Engineer: How does an antibody grip a surface that mixes lysines and acidic side chains with greasy patches and exposed backbone? The target is a PRD domain-containing protein from Bacillales.

Target: MDTLLERLEILEKSNVITENAKAICSKVIEQFVDEENASRYSMLITHLAMAVTRIERNETVYSPPDIIMNEVYLSSHFPAAVEKVAMIEKWMNGNFPEEERKFLYMHFVNVLSKP

Starting antibody: VH: EVQLVQSGAEVKKPGASVKVSCKASGYDITDYIMYWVRQAPGQGLEWIGEINLGKRRTNFNEKFKSRATLTVDTSTSTAYLELSSLRSEDTAVYYCARLSKEDYWGQGTLVTVSS VL: DIQMTQSPSSLSASVGDRVTITCKASQNIHYFLAWFQQKPGKAPKGLIYSATSLESGVPSRFSGSGSGTDFTLTISSLQPEDFATYYCQQDLNNKITFGQGTKVEIK

The predicted pose of the binder on its target:
């Protein structure tokens, strides 16, 4: 828990992520992350912070490979992943580009698949 | 479809407690934060607090922290606000709300505190 | 706590008028601002989230603008069903605050 927040603070302080990216990720931690699942969210939170920052800086990414996304789309957790991303989009100015949304779906499916 | 249905109006004496219920249907109550807001007659909206079931956490407006309790019964999908040591200024309409992907509000519960 | 200050407290306008309501935050809240409409005897209804985005089913005559500390709700052509009280709301931190409200009355 505190490790995720400390990482965000370091990234923001060094200008790797924006203040808004840190604010959005802090909100995600508050709503989705607890002591039991914090380690599972580590990669997702870092990726989200970078994604929001890229969007604000008008930077883009390549989509994940289709073979990976086919697995993601077939997951029983995919509907829940879509809902989580939609909740985050409500805190953003605008929506994630599709390339970024695909990475977030992949991360959420992975996090939600843990027993 | 998402619905939030609250318990009926209450009349209380100063010093008593009140417990307002909010039954959620159409979604999994454990996936979202439940917010509680009140509105005194002729006044604006005032946030009381929120409960995050997934994290088993509550956050309160400091004004209410010593007197308010937020709970959820997951077996009945019902959230509760309990407010103790009632005063005449606690006379208000009390709302539960889900303020996330789409905003849903309960119909409101009038609590009247009078001698 | 983050204070949210709305202006004006009330206004009167005619059907077809352009109406603007402002909301100022006591500190930078980025885009963590929503606008709500409330009619007498009813629960509030979400209009705008994330400062500029319309809620589903909200007419396009409503728009939001701004970021940081200064925000505006605009109704481009006021309709009879738009007279109501409007609230801004911030949710940047774990503690929500509302503006005091702006009552829009039809002349």
């Amino acid at each position: 828990m505190d490790t995720l927040l400390e990482r965000l603070e370091i990234l923001e302080k060094s200008n790797v992520i924006t203040e808004n990216a840190k604010a959005i990720c802090s909100k995600v931690i508050e709503q989705f992350v607890d002591e039991e699942n914090a380690s599972r969210y580590s990669m997702l939170i870092t990726h989200l912070a970078m994604a929001v920052t890229r969007i604000e800086r008008n930077e883009t990414v390549y989509s994940p490979p289709d073979i990976i996304m086919n697995e993601v789309y077939l997951s029983s957790h995919f509907p829940a992943a879509v809902e989580k991303v939609a909740m985050i989009e409500k805190w953003m100015n605008g929506n994630f580009p599709e390339e970024e949304r695909k990475f977030l779906y992949m991360h959420f499916v992975n996090v939600l698949s843990k027993p | 479809e998402v619905q939030l249905v609250q318990s009926g109006a209450e009349v209380k004496k100063p010093g008593a407690s009140v417990k307002v219920s909010c039954k959620a249907s159409g979604y999994d109550i454990t996936d979202y934060i439940m917010y509680w807001v009140r509105q005194a007659p002729g006044q604006g909206l005032e946030w009381i607090g929120e409960i995050n079931l997934g994290k088993r956490r509550t956050n309160f407006n400091e004004k209410f922290k010593s007197r308010a309790t937020l709970t959820v019964d997951t077996s009945t999908s019902t959230a509760y606000l309990e407010l103790s040591s009632l005063r005449s200024e606690d006379t208000a309409v009390y709302y539960c709300a889900r303020l996330s992907k789409e905003d849903y509000w309960g119909q409101g519960t009038l609590v009247t505190v009078s001698s | 706590d983050i204070q949210m200050t709305q202006s004006p407290s009330s206004l009167s306008a005619s059907v077809g008028d352009r109406v603007t309501i402002t909301c100022k935050a006591s500190q930078n809240i980025h885009y963590f601002l929503a606008w709500f409409q409330q009619k007498p005897g009813k629960a509030p209804k979400g209009l705008i989230y994330s400062a500029t985005s319309l809620e589903s089913g909200v007419p396009s005559r409503f728009s939001g603008s701004g970021s940081g500390t200064d925000f505006t709700l605009t109704i481009s052509s006021l309709q009879p069903e738009d007279f109501a009280t409007y609230y801004c709301q911030q949710d940047l931190n774990n503690k929500i605050t509302f503006g005091q409200g702006t009552k829009v009355e039809i002349k």

Analyst: Every structure and binding effect here is computed, not measured. Numbering is sequential along each chain; antibody residues carry VH or VL, and unlabelled ones are the target's.

Engineer: What does VH S100R+D103N do to the starting design?

Analyst: Both original residues hold Lys90, VH Ser100 through a backbone hydrogen bond and VH Asp103 through a salt bridge. The mutant is predicted to impair binding severely, and no reliable pose emerges. Removing an acid and adding a base beside a lysine is probably unfavorable.

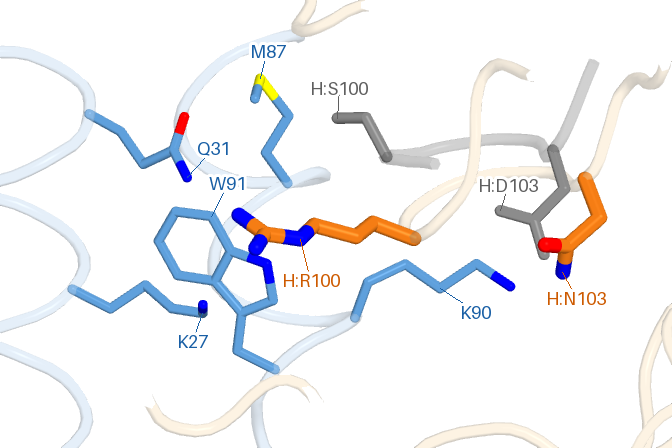
VH S100R+D103N near Lys90 and Trp91, with old side chains gray, new ones orange and target residues blue. Only one of the repeated predictions is pictured each time, with dashes for its possible hydrogen bonds; the description keeps to bonds found in a majority of the models.

Engineer: And VH D31E + VL N93S?

Analyst: Neither original residue keeps a steady contact. This pair is predicted to improve binding and becomes the current lead. VH Glu31 forms a salt bridge with Lys84, plausibly thanks to its longer reach, while VL Ser93 grazes Lys27. Either could contribute.

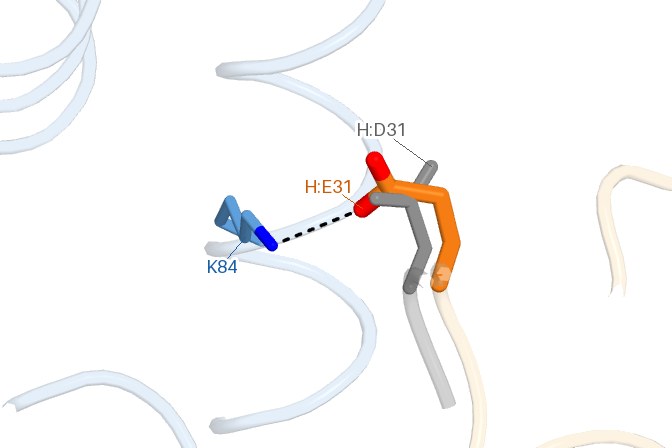
VH D31E beside Lys84.

Engineer: How about VH K55S + VL Y31I?

Analyst: VH Lys55 hydrogen-bonds to the backbone of Ile29, Glu30 and Val33; VL Tyr31 rests against Asn93. Replacing both is predicted to impair binding sharply. Without a dependable pose, I can only suspect that the shorter side chains leave gaps.

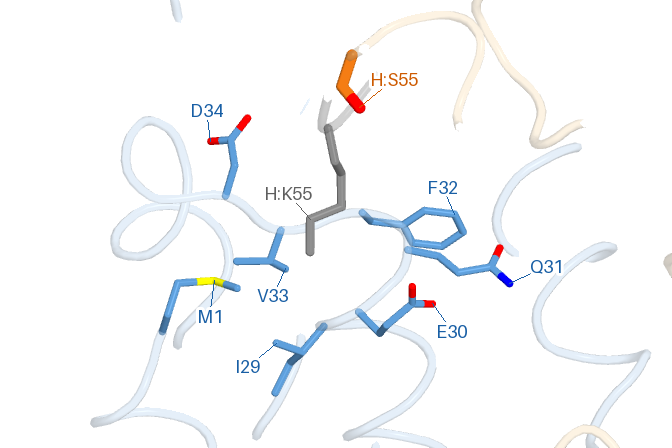
VH K55S overlaid on the earlier pose, near Ile29, Glu30 and Val33.

Engineer: What follows from VH K101P + VL L92Y?

Analyst: VH Lys101 lies against Ala86, and VL Leu92 brushes Ala23 and Lys27. The mutant is predicted to improve binding, so it takes over as the current lead. VH Pro101 covers Ala86 and Met87, with a backbone hydrogen bond to Lys90, and VL Tyr92 sits on Ala23. Better nonpolar packing may outweigh losing the Lys84 salt bridge.

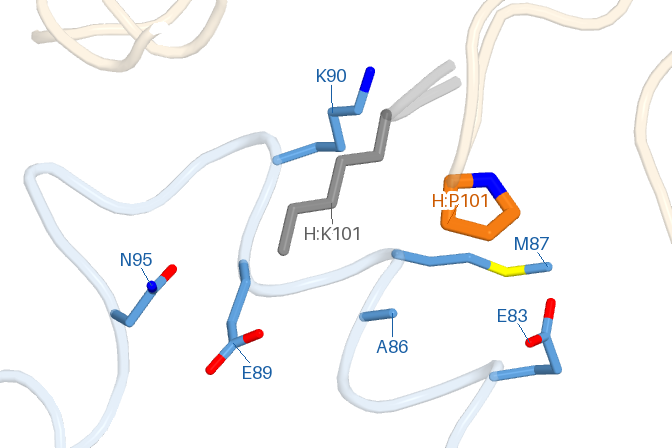
VH K101P near Ala86, Met87 and Lys90.

Engineer: What about VH L99Y + VL D91Y?

Analyst: VH Leu99 makes a backbone hydrogen bond to Lys90, while VL Asp91 hydrogen-bonds to Lys27 and Trp91. Together the mutations are predicted to impair binding greatly. VL Tyr91 presses against Trp91, but VH Tyr99 only skims Gln31. Two new rings may crowd each other, and an acid near the lysines is gone.

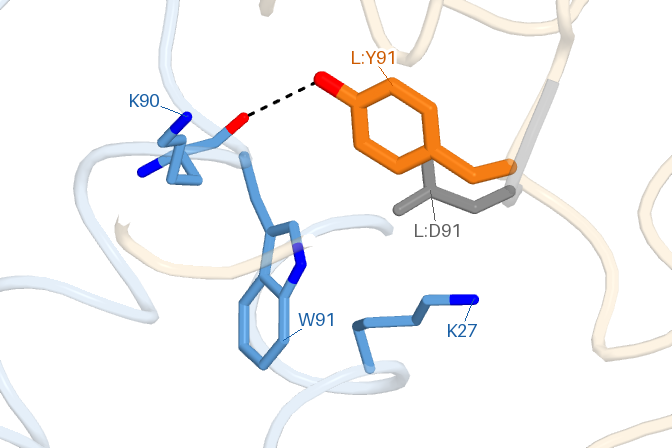
VL D91Y among Lys27, Lys90 and Trp91.

Engineer: And VH L99Y + VL E55L?

Analyst: Here VH Leu99 changes alongside VL Glu55, a salt-bridge partner of Lys90. This combination is predicted to improve binding and is now the current lead. VH Tyr99 nestles against Gln31, Met87 and Lys90 and hydrogen-bonds to Trp91. VL Leu55 makes no steady contact, but VL Asp91 now pairs with Lys90. That suggests VL D91Y was the previous mutant's problem.

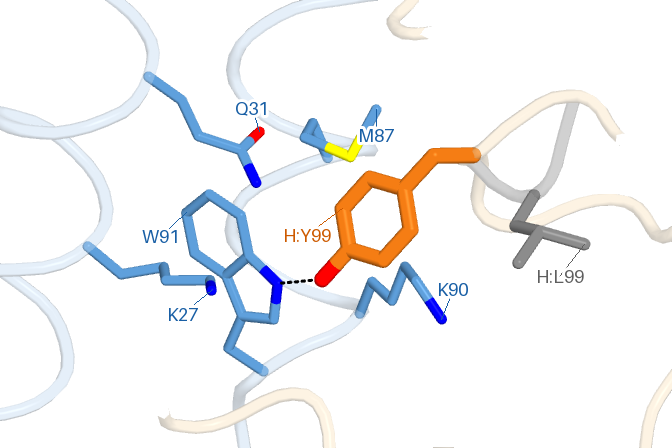
VH L99Y near Gln31, Met87, Lys90 and Trp91.

Engineer: What happens with VH K55A+R57K?

Analyst: VH Lys55 binds backbone along the stretch from Ile29 to Val33, and VH Arg57 hardly reaches Glu30. Binding is predicted to stay about level, so the current lead stands. VH Ala55 keeps only faint contacts, but VH Lys57 bonds to the Glu30 backbone and VH Arg56 pairs with Asp34 and Glu36. The neighboring bases seem to compensate.

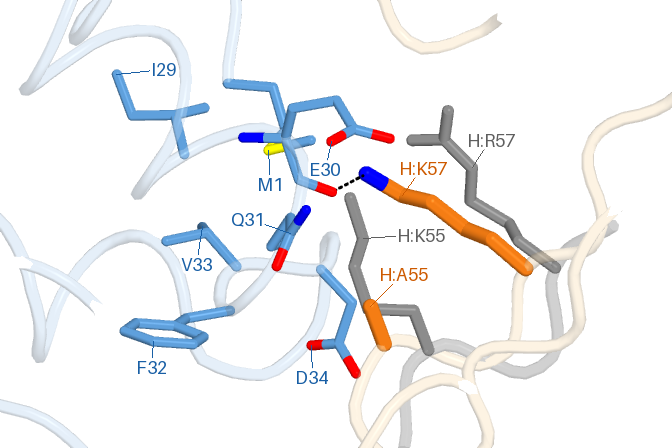
VH K55A+R57K near Glu30, Val33 and Asp34.

Engineer: How does VH R57K + VL F32L fare?

Analyst: VH Arg57 is marginal at Glu30, whereas VL Phe32 spans Ala23, Ile24, Lys27 and Trp91. The pair is predicted to impair binding heavily. VL Leu32 retains only Trp91, VH Lys57 has no steady partner, and VL Asp91 loses its salt bridge. Since VH R57K was just tolerated, the missing ring is the likelier cause.

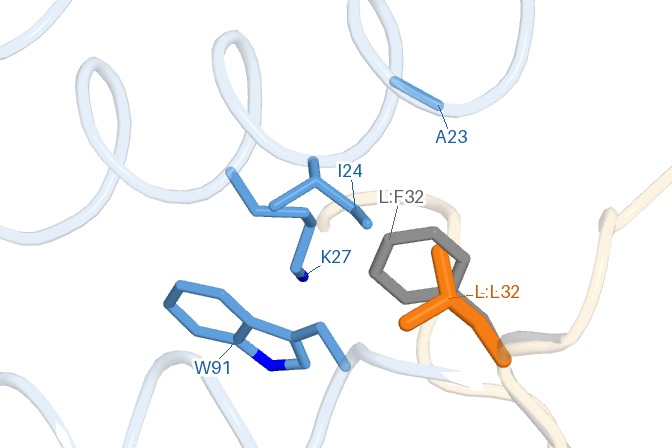
VL F32L against Ala23, Ile24, Lys27 and Trp91.

Engineer: Take VH I33V + VL S53K.

Analyst: VH Ile33 leans on Gln31; VL Ser53 has no lasting contact. These mutations are predicted to improve binding, and both enter the current lead. VL Lys53 hydrogen-bonds to Asn95 and the backbone of Glu89, Met92 and Gly94, while VH Val33 recedes from Gln31. An amine suits the carbonyls exposed where a helix ends, which may explain the gain, though neither mutation is isolated.

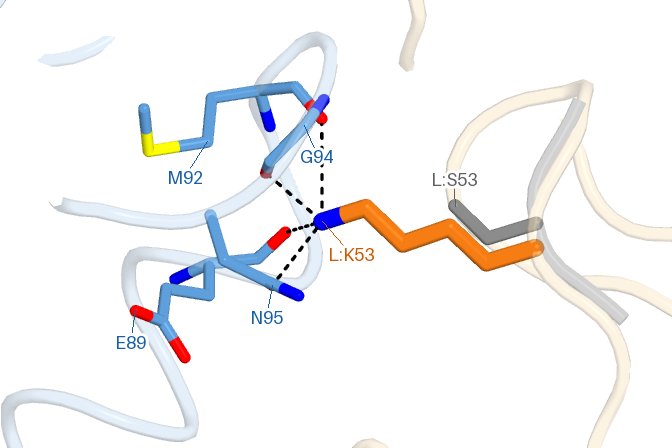
VL S53K near Glu89, Met92, Gly94 and Asn95.

Engineer: What of VL S50L+N94H?

Analyst: VL Ser50 hydrogen-bonds to the backbone of Glu89, Lys90 and Met92, and VL Asn94 touches Glu30. The mutant is predicted to impair binding badly and yields no trustworthy pose. Leucine is bulkier and cannot replace the hydroxyl's bonds, though the histidine may share the blame.

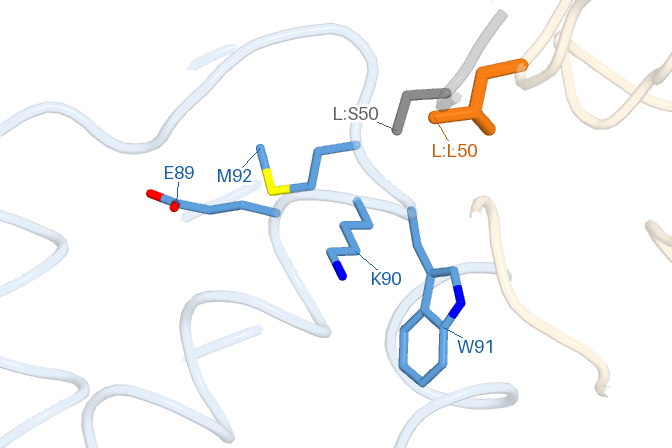
VL S50L near Glu89, Lys90 and Met92.

Engineer: And VH Y99E + VL K53S?

Analyst: VH Tyr99 contacts Gln31, Lys90 and Trp91, and VL Lys53 holds the helix end. Changing both is predicted to impair binding substantially. VH Glu99 scarcely meets Gln31 and Trp91 and forms no salt bridge with Lys90; VL Ser53 merely grazes Gly94. Lost packing and lost hydrogen bonds probably both matter.

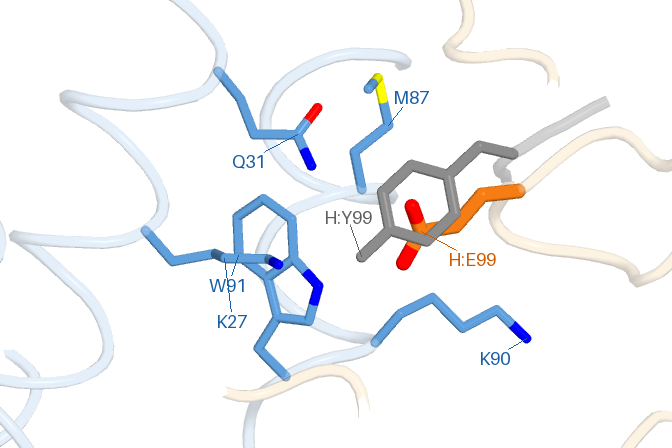
VH Y99E near Gln31, Lys90 and Trp91.

Engineer: What does VH K55R + VL H30Y do?

Analyst: VH Lys55 bonds to the Glu30 and Val33 backbone; VL His30 touches Glu19 and Ala23 and hydrogen-bonds to Asn20. The mutant is predicted to leave binding essentially unchanged and is not kept. VH Arg55 shifts to the Phe32 backbone and pairs with Asp34, while VL Tyr30 packs over Glu19, Asn20 and Ala23. It looks like an even trade.

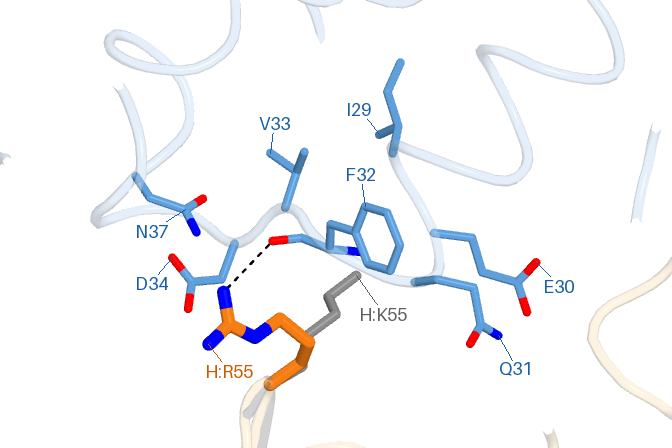
VH K55R near Phe32, Val33 and Asp34.

Engineer: How about VL Y49R+D91F?

Analyst: Both positions meet Lys90, framework VL Tyr49 by packing and VL Asp91 by a salt bridge. The pair is predicted to impair binding severely, leaving no credible pose. Lys90 would lose an acid and face an arginine, so repulsion is plausible.

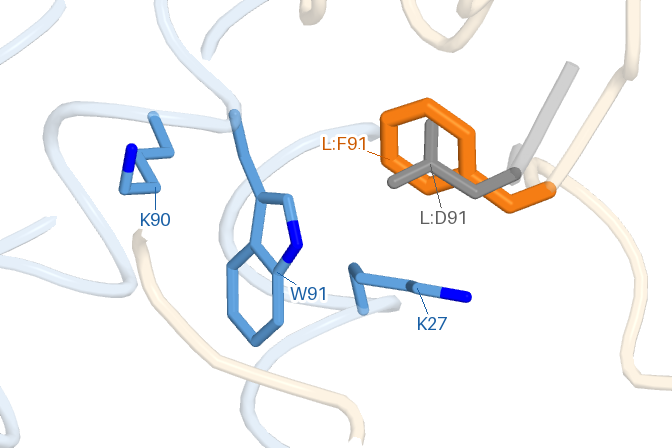
VL D91F near Lys27, Lys90 and Trp91.

Engineer: And VL Y49F+D91M?

Analyst: These alter the same two partners of Lys90. They are predicted to impair binding by a wide margin. VL Phe49 still lies against Lys90, and VL Met91 keeps a backbone bond to Lys27 and touches Trp91, but the salt bridge disappears. Every replacement of VL Asp91 points to a need for its small acidic side chain, although each comes with another mutation.

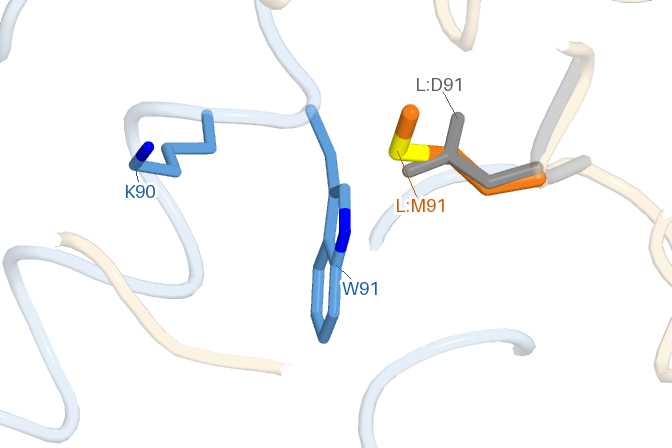
VL D91M beside Lys90 and Trp91.

Engineer: What about VL S50N+S93R?

Analyst: VL Ser50 binds backbone around Lys90, and VL Ser93 makes a backbone hydrogen bond to Lys27. This mutant is predicted to impair binding strongly. VL Asn50 bonds instead to the backbone of Trp91, Met92 and Asn93, while VL Arg93 has only glancing contact with Lys27 and Glu30. Extra bulk may displace the fit, but the contacts do not settle the cause.

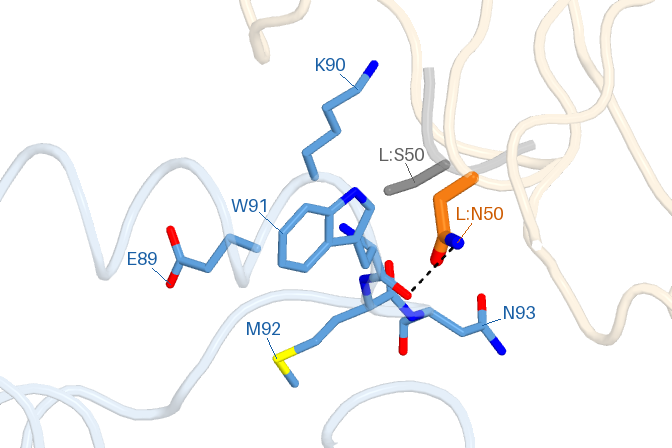
VL S50N near Trp91, Met92 and Asn93.

Engineer: Which design comes out best overall?

Analyst: The one combining VH D31E+I33V+L99Y+K101P with VL S53K+E55L+L92Y+N93S. It is predicted to improve binding greatly over the start, with a confidently modelled interface.

Final antibody: VH: EVQLVQSGAEVKKPGASVKVSCKASGYDITEYVMYWVRQAPGQGLEWIGEINLGKRRTNFNEKFKSRATLTVDTSTSTAYLELSSLRSEDTAVYYCARYSPEDYWGQGTLVTVSS VL: DIQMTQSPSSLSASVGDRVTITCKASQNIHYFLAWFQQKPGKAPKGLIYSATKLLSGVPSRFSGSGSGTDFTLTISSLQPEDFATYYCQQDYSNKITFGQGTKVEIK

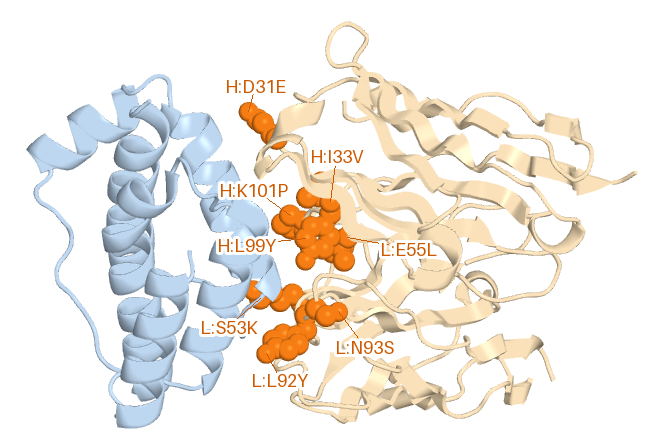
The final complex, with the target pale blue, the antibody pale orange and mutated side chains as orange spheres.

Engineer: So what does this target want from a binder?

Analyst: The predictions favor surrounding Lys90 and Trp91 with an acid at VL 91 and aromatic rings at VH 99, VL 32 and VL 49, with VH Pro101 covering Ala86 and Met87. At the helix end, they favor small VL Ser50 and long VL Lys53 as hydrogen-bond donors to the backbone. The stretch from Glu30 to Asp34 suits basic residues around VH 55 to 57, with latitude in their placement.

They disfavor new positive charge close to Lys90, nonpolar or aromatic replacements for VL Asp91, larger residues at VL 50, and loss of the rings at VL 32 or VH 99. Because the mutations come in pairs, each single-position preference remains an inference.